Designing a minibinder against a resolvase-type recombinase domain

The chemical problem here is to cover a largely helical surface where small alanines and threonines sit among bulkier hydrophobic groups, with acidic side chains close by. A binder has to fit that uneven shape without burying charges unpaired. The target is a resolvase/invertase-type recombinase catalytic domain-containing protein from Betaproteobacteria, and the binder has 74 residues.

Target sequence: MTPRHNSTPHSIDTSTPFPVPNVFYGRVSTTDSQTIATQINEAQALKIDPATVYVDEGVSGFHVAPLDRKQWANLERCLRAGDVLVVRWLDRISRRYDELHTTMRRLMNKGVLVRCTLNGMTFDGRATDAIAKTTRDAVLAFLGAQGEADFLNRREMQAKCIEHAKAAGKYTGRAK

Starting binder: NKRYRRFIEYIKEHIEDLKEILKLLEEEESSSESSSSSSSGSSSSESRSEIRRLVEEFLPQAIEYLERLERRLQ

Structure prediction before any mutation:
Amino acid sequence: MTPRHNSTPHSIDTSTPFPVPNVFYGRVSTTDSQTIATQINEAQALKIDPATVYVDEGVSGFHVAPLDRKQWANLERCLRAGDVLVVRWLDRISRRYDELHTTMRRLMNKGVLVRCTLNGMTFDGRATDAIAKTTRDAVLAFLGAQGEADFLNRREMQAKCIEHAKAAGKYTGRAK
Amino acid sequence: NKRYRRFIEYIKEHIEDLKEILKLLEEEESSSESSSSSSSGSSSSESRSEIRRLVEEFLPQAIEYLERLERRLQ
Repeated sequence: MTPRHNSTPHSIDTSTPFPVPNVFYGRVSTTDSQTIATQINEAQALKIDPATVYVDEGVSGFHVAPLDRKQWANLERCLRAGDVLVVRWLDRISRRYDELHTTMRRLMNKGVLVRCTLNGMTFDGRATDAIAKTTRDAVLAFLGAQGEADFLNRREMQAKCIEHAKAAGKYTGRAK
Repeated sequence: NKRYRRFIEYIKEHIEDLKEILKLLEEEESSSESSSSSSSGSSSSESRSEIRRLVEEFLPQAIEYLERLERRLQ
């Protein structure tokens, strides 16, 4: 079961905004129901400089680690302490919990703030308070795990629907 | 199978961390109940309220998720 999106926005550290420009990352795979246009529109609505909008198209969030993606690798190399990285949700970074964990660890250690447009959640890499850091890391672990389980379950259900349609003899994509 | 067992241990540790955080937050509220800590500067009491809300939202979900993972390994 996916986390409910009607939760109030979460912020572990409500410190003053970072002074550096925002960066945006978008990603879609060939089987994603989301479009890259939707994510680009989010970046535009946030007034993020087009020069700092990074997009990987046709890239699986499960099979391709973030550092193996051309635009993510460029983005991560350029990130500095105090940058605010904006994504729609954590699954834009990775659909694998272990890759998400490793990647978020690197960003937090760099002092980057990650902000999710889907529900306003933020993960602040400049947090110094132990309670805030422990809470951030625990929430990330749970969300990464839930995201991977939900993704794999959806793939399994889609595969069963295709098998059932073939067994029933339906050619829904063909003209009569 | 080995990946799920490591993952279960990982989630268990984070559940215990969340429980400890709730306990610490309750202790802080008890010792500072007579006044808000809004004398100036950063808004630590606001940050604590947000953390409490987060933990209270996610802790039951994490426990239920852990129980489902453990059932799959039986």

All the structures and outcomes below are computed predictions, and none has been checked by experiment. Mutations are always in the binder.

1. With glutamine in place of Glu28 and lysine in place of Arg48, the binder is predicted to underperform the starting design. Arg48, in helix 2, forms a salt bridge with target Asp129 and lies against Ile131, which Glu28 in helix 1 only grazes. The mutant cannot be placed reliably. Lysine keeps the charge but may lack arginine's reach, though either mutation could be responsible.

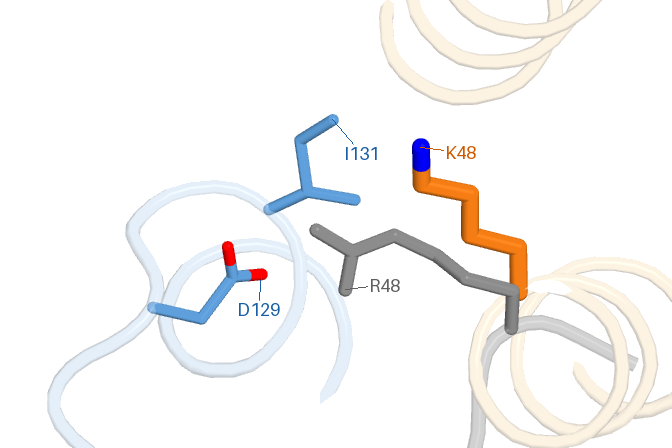
Lysine in place of Arg48 near target Asp129 and Ile131, with the old side chain gray, the new one orange and target residues blue. Throughout, dashed lines are the polar contacts of just the one model drawn; the text follows the consensus of the predictions, so the two can differ.

2. If methionine replaces Phe58 in helix 2, the mutant should come out level with the starting design. The ring touches target Met121, Val139, Phe142 and Leu143, and methionine keeps all but Met121. Binder Leu54 picks up target Val139, while binder Asp17 loses Thr134. A flexible hydrophobic chain seems an adequate substitute, but Phe58 stays.

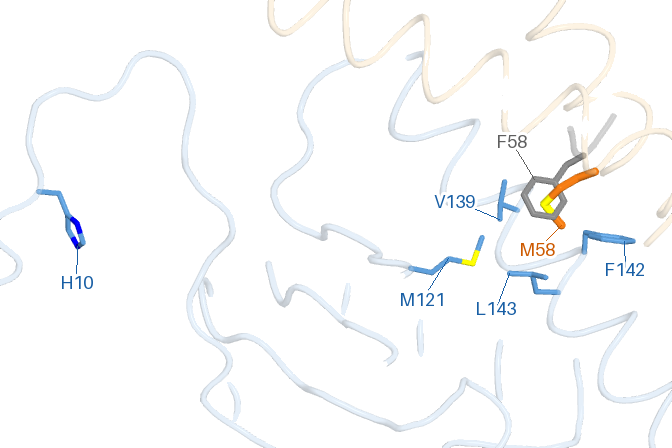
Methionine in place of Phe58, with target Met121, Val139, Phe142 and Leu143.

3. Once histidine takes the place of Asp17 and alanine that of Arg53, the predicted interaction is about unchanged. Either residue at 17, in helix 1, rests on target Thr134, and neither at 53, in helix 2, holds a contact. The pair is not kept.

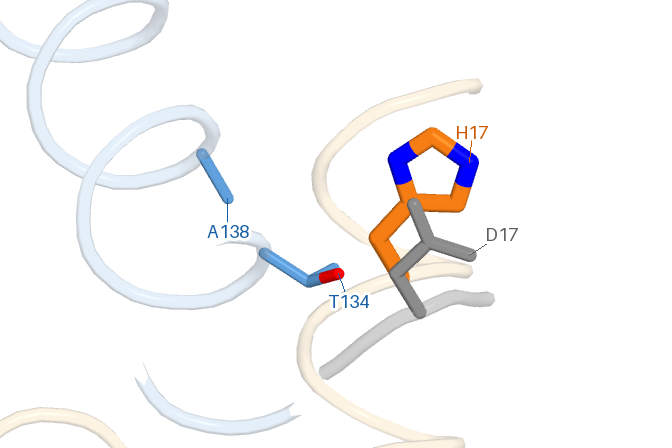
Histidine in place of Asp17, with target Thr134 and Ala138.

4. Glutamine in place of Glu50 and alanine in place of Gln61, both in helix 2: the predicted standing is below the starting design. Glu50 has no lasting contact, whereas Gln61 leans on target Phe142. Shortening it may uncover that ring, but the mutant's pose is uncertain and the two effects cannot be separated.

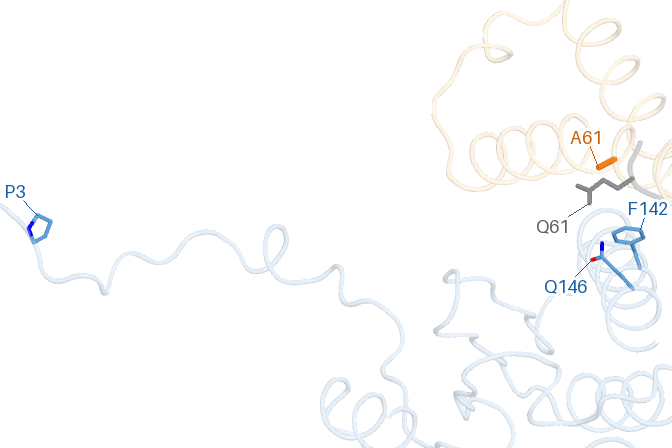
Alanine in place of Gln61, with target Phe142 and Gln146.

5. With valine in place of Ile11 and asparagine in place of Ile21, both in helix 1, the binder is predicted to fall far short of the starting design. Ile11 only brushes target Ala141, while Ile21 sits on Thr134 and Thr135. No dependable pose emerges. A polar amide may cover the threonine methyl groups poorly, although the smaller valine could also contribute.

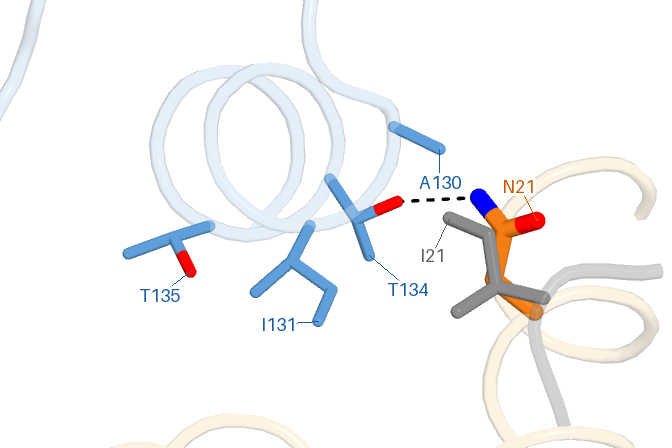
Asparagine in place of Ile21, with target Ile131, Thr134 and Thr135.

6. If methionine in place of Ile21 is tested with leucine in place of Phe58, the mutant should come out far behind the starting design. This alters both the contact with target Thr134 and Thr135 and the hydrophobic cluster around target Val139, and the binding mode becomes unclear. Both replacements are nonpolar, so shape probably matters at one or both positions.

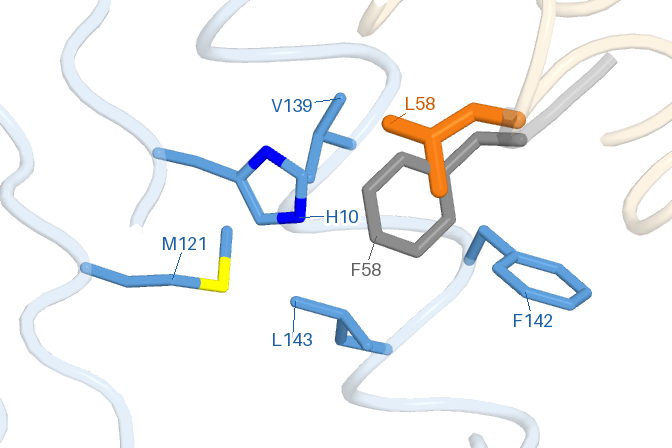
Leucine in place of Phe58, laid onto the earlier pose, with target Met121, Val139, Phe142 and Leu143.

7. Once tyrosine is introduced in place of Arg3 and leucine in place of Phe7, the modelled interaction strengthens, making this the best design so far. Arg3, early in helix 1, pairs with target Glu148 but also sits near the like-charged Arg96. Tyrosine trades both for packing against target Leu152. Leucine keeps Phe7's contacts with target Tyr97 and Ala145 and adds Ala149. In helix 2, Tyr65 gains a hydrogen bond to target Asp150, and Arg72 a salt bridge to target Glu156. Less repulsion and a closer fit may both help, and the mutations go forward together.

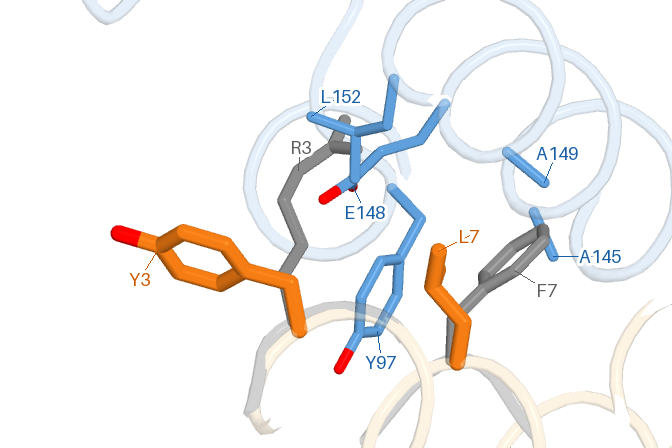
Tyrosine in place of Arg3 and leucine in place of Phe7, with the old binder laid onto the new pose beside target Tyr97, Ala145, Glu148, Ala149 and Leu152.

8. With methionine in place of Arg48 and tyrosine in place of Ala62, the binder is expected to underperform the best design so far by a wide margin. Methionine cannot form the salt bridge to target Asp129, and Ala62 in helix 2 already touches target Phe142, so tyrosine may not fit. Without a trustworthy pose, either explanation remains possible.

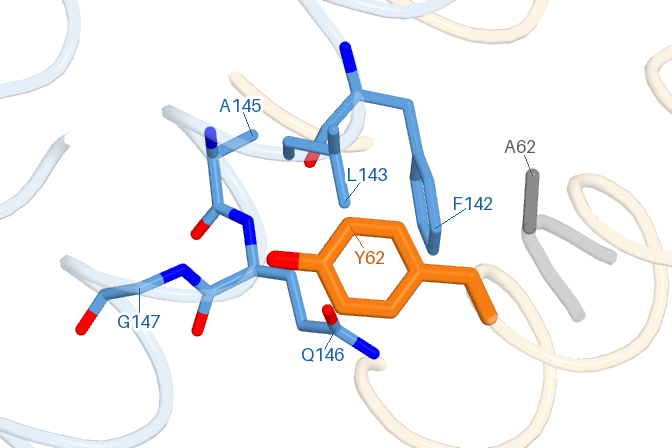
Tyrosine in place of Ala62, laid onto the earlier pose, with target Phe142, Leu143, Ala145 and Gln146.

9. If phenylalanine replaces Leu18 in helix 1, the mutant should come out far ahead of the best design so far. Leucine rests on target Ala138, while the ring also reaches Val139. Alanine's small side chain leaves room above it, which the larger group plausibly fills. The gain belongs to this single mutation, and it is carried forward.

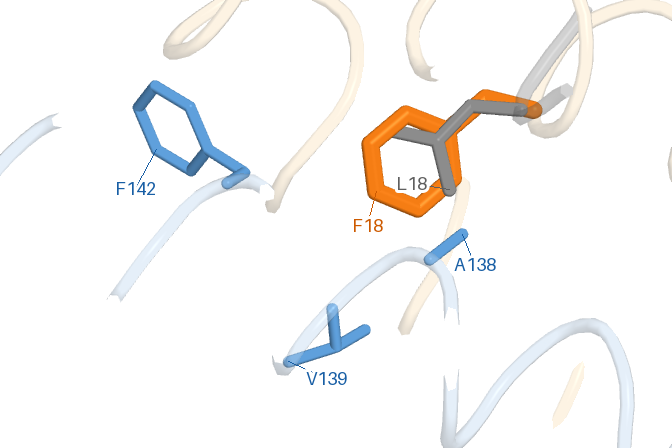
Phenylalanine in place of Leu18, with target Ala138, Val139 and Phe142.

10. Once arginine stands in place of Tyr10 and isoleucine in place of His14, both in helix 1, predicted binding strengthens. Tyr10 covers target Tyr97, Ala141 and Ala145, and arginine retains only Tyr97. Isoleucine keeps His14's contact with target Ala141 and adds Phe142. Binder Arg6 gains a salt bridge to target Asp98, while binder Leu7 and Ile11 lose Tyr97 and Phe142 respectively. Isoleucine may suit this nonpolar patch better than histidine, but neither mutation is isolated. Both are kept.

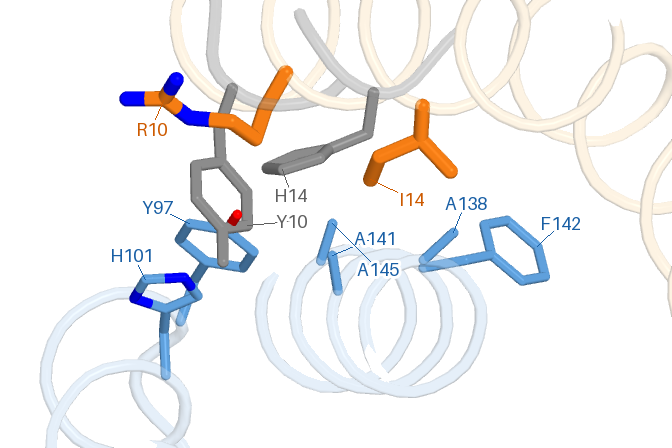
Arginine in place of Tyr10 and isoleucine in place of His14, with target Tyr97, Ala141, Phe142 and Ala145.

11. Alanine in place of Arg72, late in helix 2: the predicted standing matches the best design so far. In that design the arginine lies against target Asn153, and alanine gives up this apparently dispensable contact. Arg72 stays.

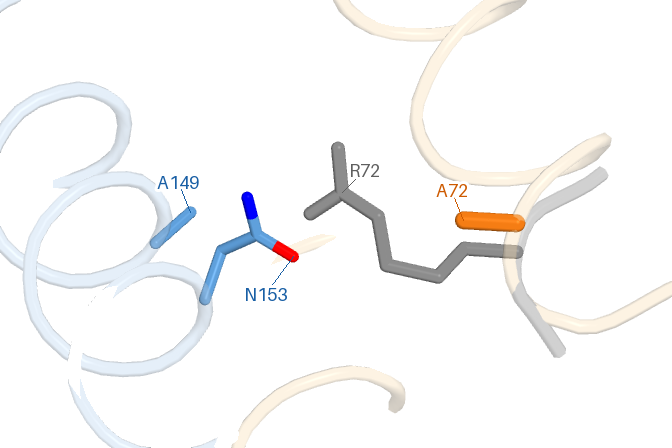
Alanine in place of Arg72, with target Ala149 and Asn153.

12. With arginine in place of Lys23 in helix 1, the binder is predicted to perform like the best design so far. The charge is conserved and neither side chain steadily engages the target. Lys23 remains.

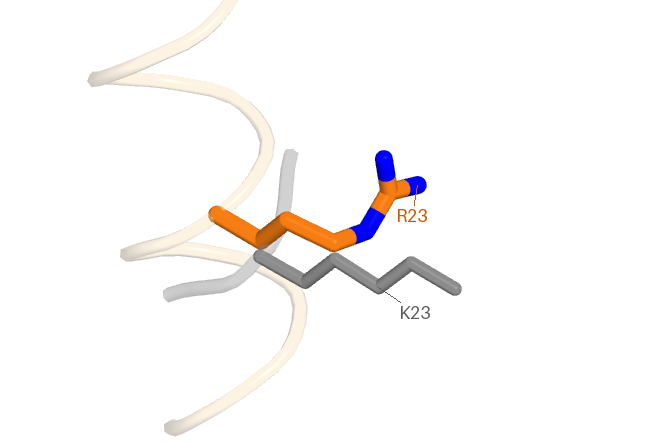
Arginine in place of Lys23, with no target residue close enough to draw.

13. If tryptophan is tested in place of Gln61, it should come out level with the best design so far. It keeps target Phe142 and adds Leu143, and binder Ile11 regains Phe142. The contacts do not explain why the extra packing brings no benefit, and the mutation is left behind.

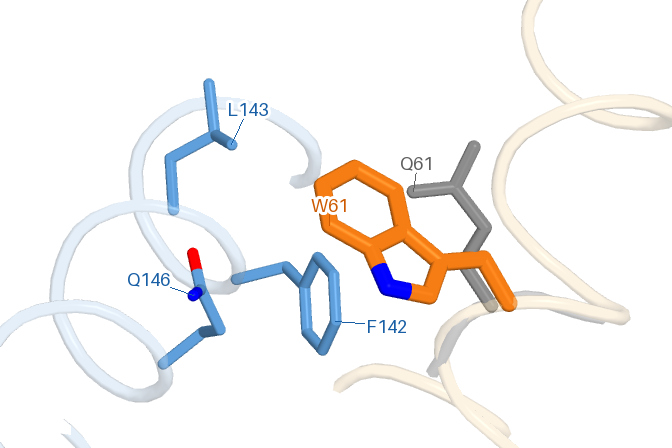
Tryptophan in place of Gln61, with target Phe142, Leu143 and Gln146.

14. Once glutamate replaces Asp17 and arginine replaces Ser49, the computed interaction stays much the same. Aspartate only skims target Ala138, while the longer glutamate lies against it and Thr134. Position 49, in helix 2, has no stable contact either way. As with histidine, position 17 seems tolerant, and neither mutation is adopted.

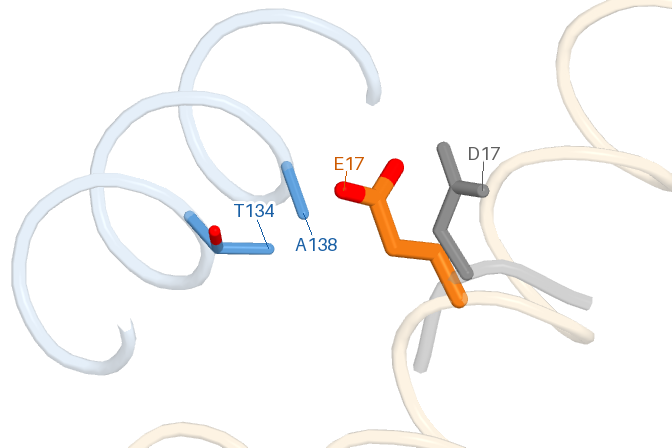
Glutamate in place of Asp17, with target Thr134 and Ala138.

15. Glutamate in place of Ser43 and alanine in place of Glu46: the prediction is a tie with the best design so far. These helix 2 positions make no persistent target contact before or after, which probably explains the result. Both revert.

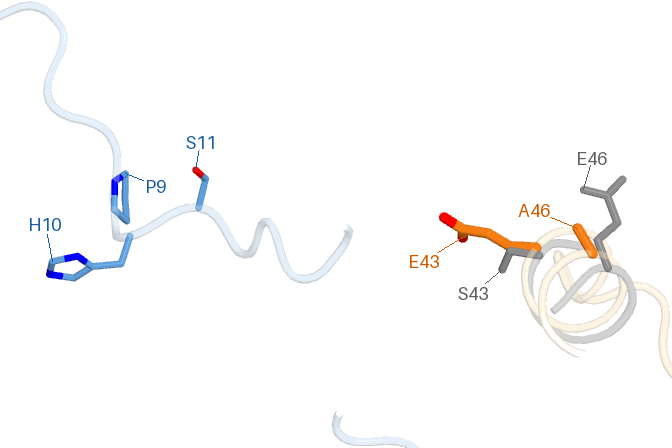
Glutamate in place of Ser43 and alanine in place of Glu46, with target Pro9, His10 and Ser11.

16. With glutamate in place of Ser42 and lysine in place of Arg68, the binder is expected to perform like the best design so far. The positions lie toward opposite ends of helix 2, and neither old nor new side chains hold on to the target. The design is left as it is.

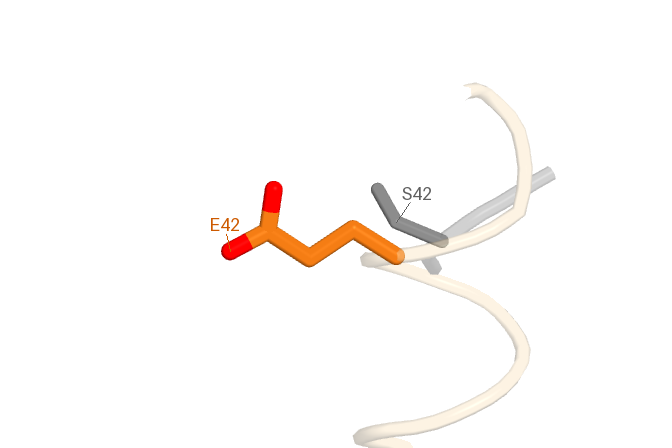
Glutamate in place of Ser42, with no target residue near enough to show.

17. If tyrosine in place of Ile21 is combined with leucine in place of Phe58, the mutant should come out far behind the best design so far. Tyrosine still meets target Thr134 and Thr135, but leucine keeps only Val139, losing Met121 and Phe142. Binder Gln61 and Tyr65 also lose target Phe142, and binder Ile51 loses Ile131. Leucine may underfill its site, or tyrosine may displace the helices. Both leucine mutants also change Ile21, so the cause stays open.

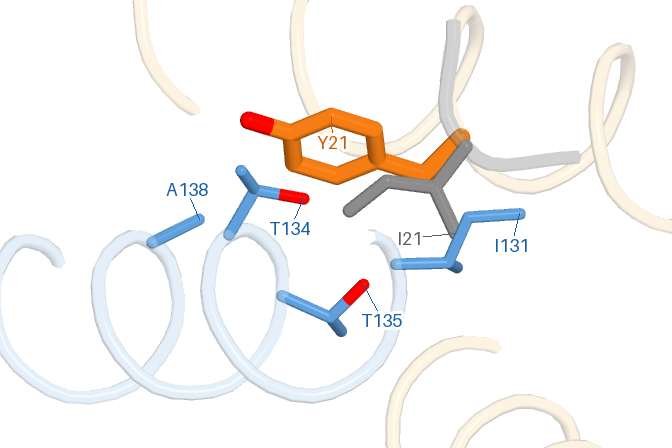
Tyrosine in place of Ile21, with target Ile131, Thr134, Thr135 and Ala138.

The best design overall is mutant 10, which carries Tyr3, Leu7, Arg10, Ile14 and Phe18. It is predicted to be far better than the start, and its interface is modelled with confidence.

Final binder: NKYYRRLIERIKEIIEDFKEILKLLEEEESSSESSSSSSSGSSSSESRSEIRRLVEEFLPQAIEYLERLERRLQ

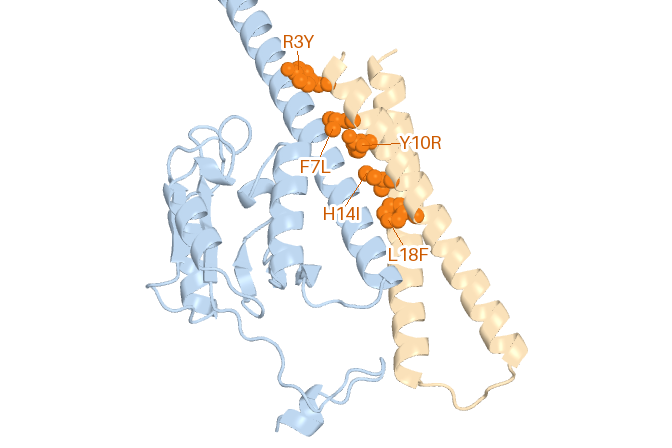
The final complex, with the target pale blue, the binder pale orange and the side chains that differ from the start as orange spheres.

The predictions favor continuous hydrophobic cover along the target from Ile131 to Leu152. The clearest preference is for phenylalanine at binder position 18, over target Ala138 and Val139. Elsewhere in helix 1, the favored set has Tyr3 against target Leu152, Arg10 against Tyr97, aliphatic residues at 7, 11 and 14 over the target's alanines, and Ile21 on its threonines. In helix 2, Phe58, Gln61, a small Ala62 and Tyr65 surround target Phe142, with methionine tolerated at 58 and tryptophan at 61. Polar contacts flank this core: binder Arg48 pairs with target Asp129, Arg6 pairs with target Asp98 and Glu148, and Tyr65 hydrogen-bonds to target Asp150.

The predictions disfavor the tested replacements of Ile21 and Arg48, along with leucine at 58, alanine at 61 and tyrosine at 62, although each warning comes from paired mutations. They offer no gain from changing only residues that lack a steady target contact.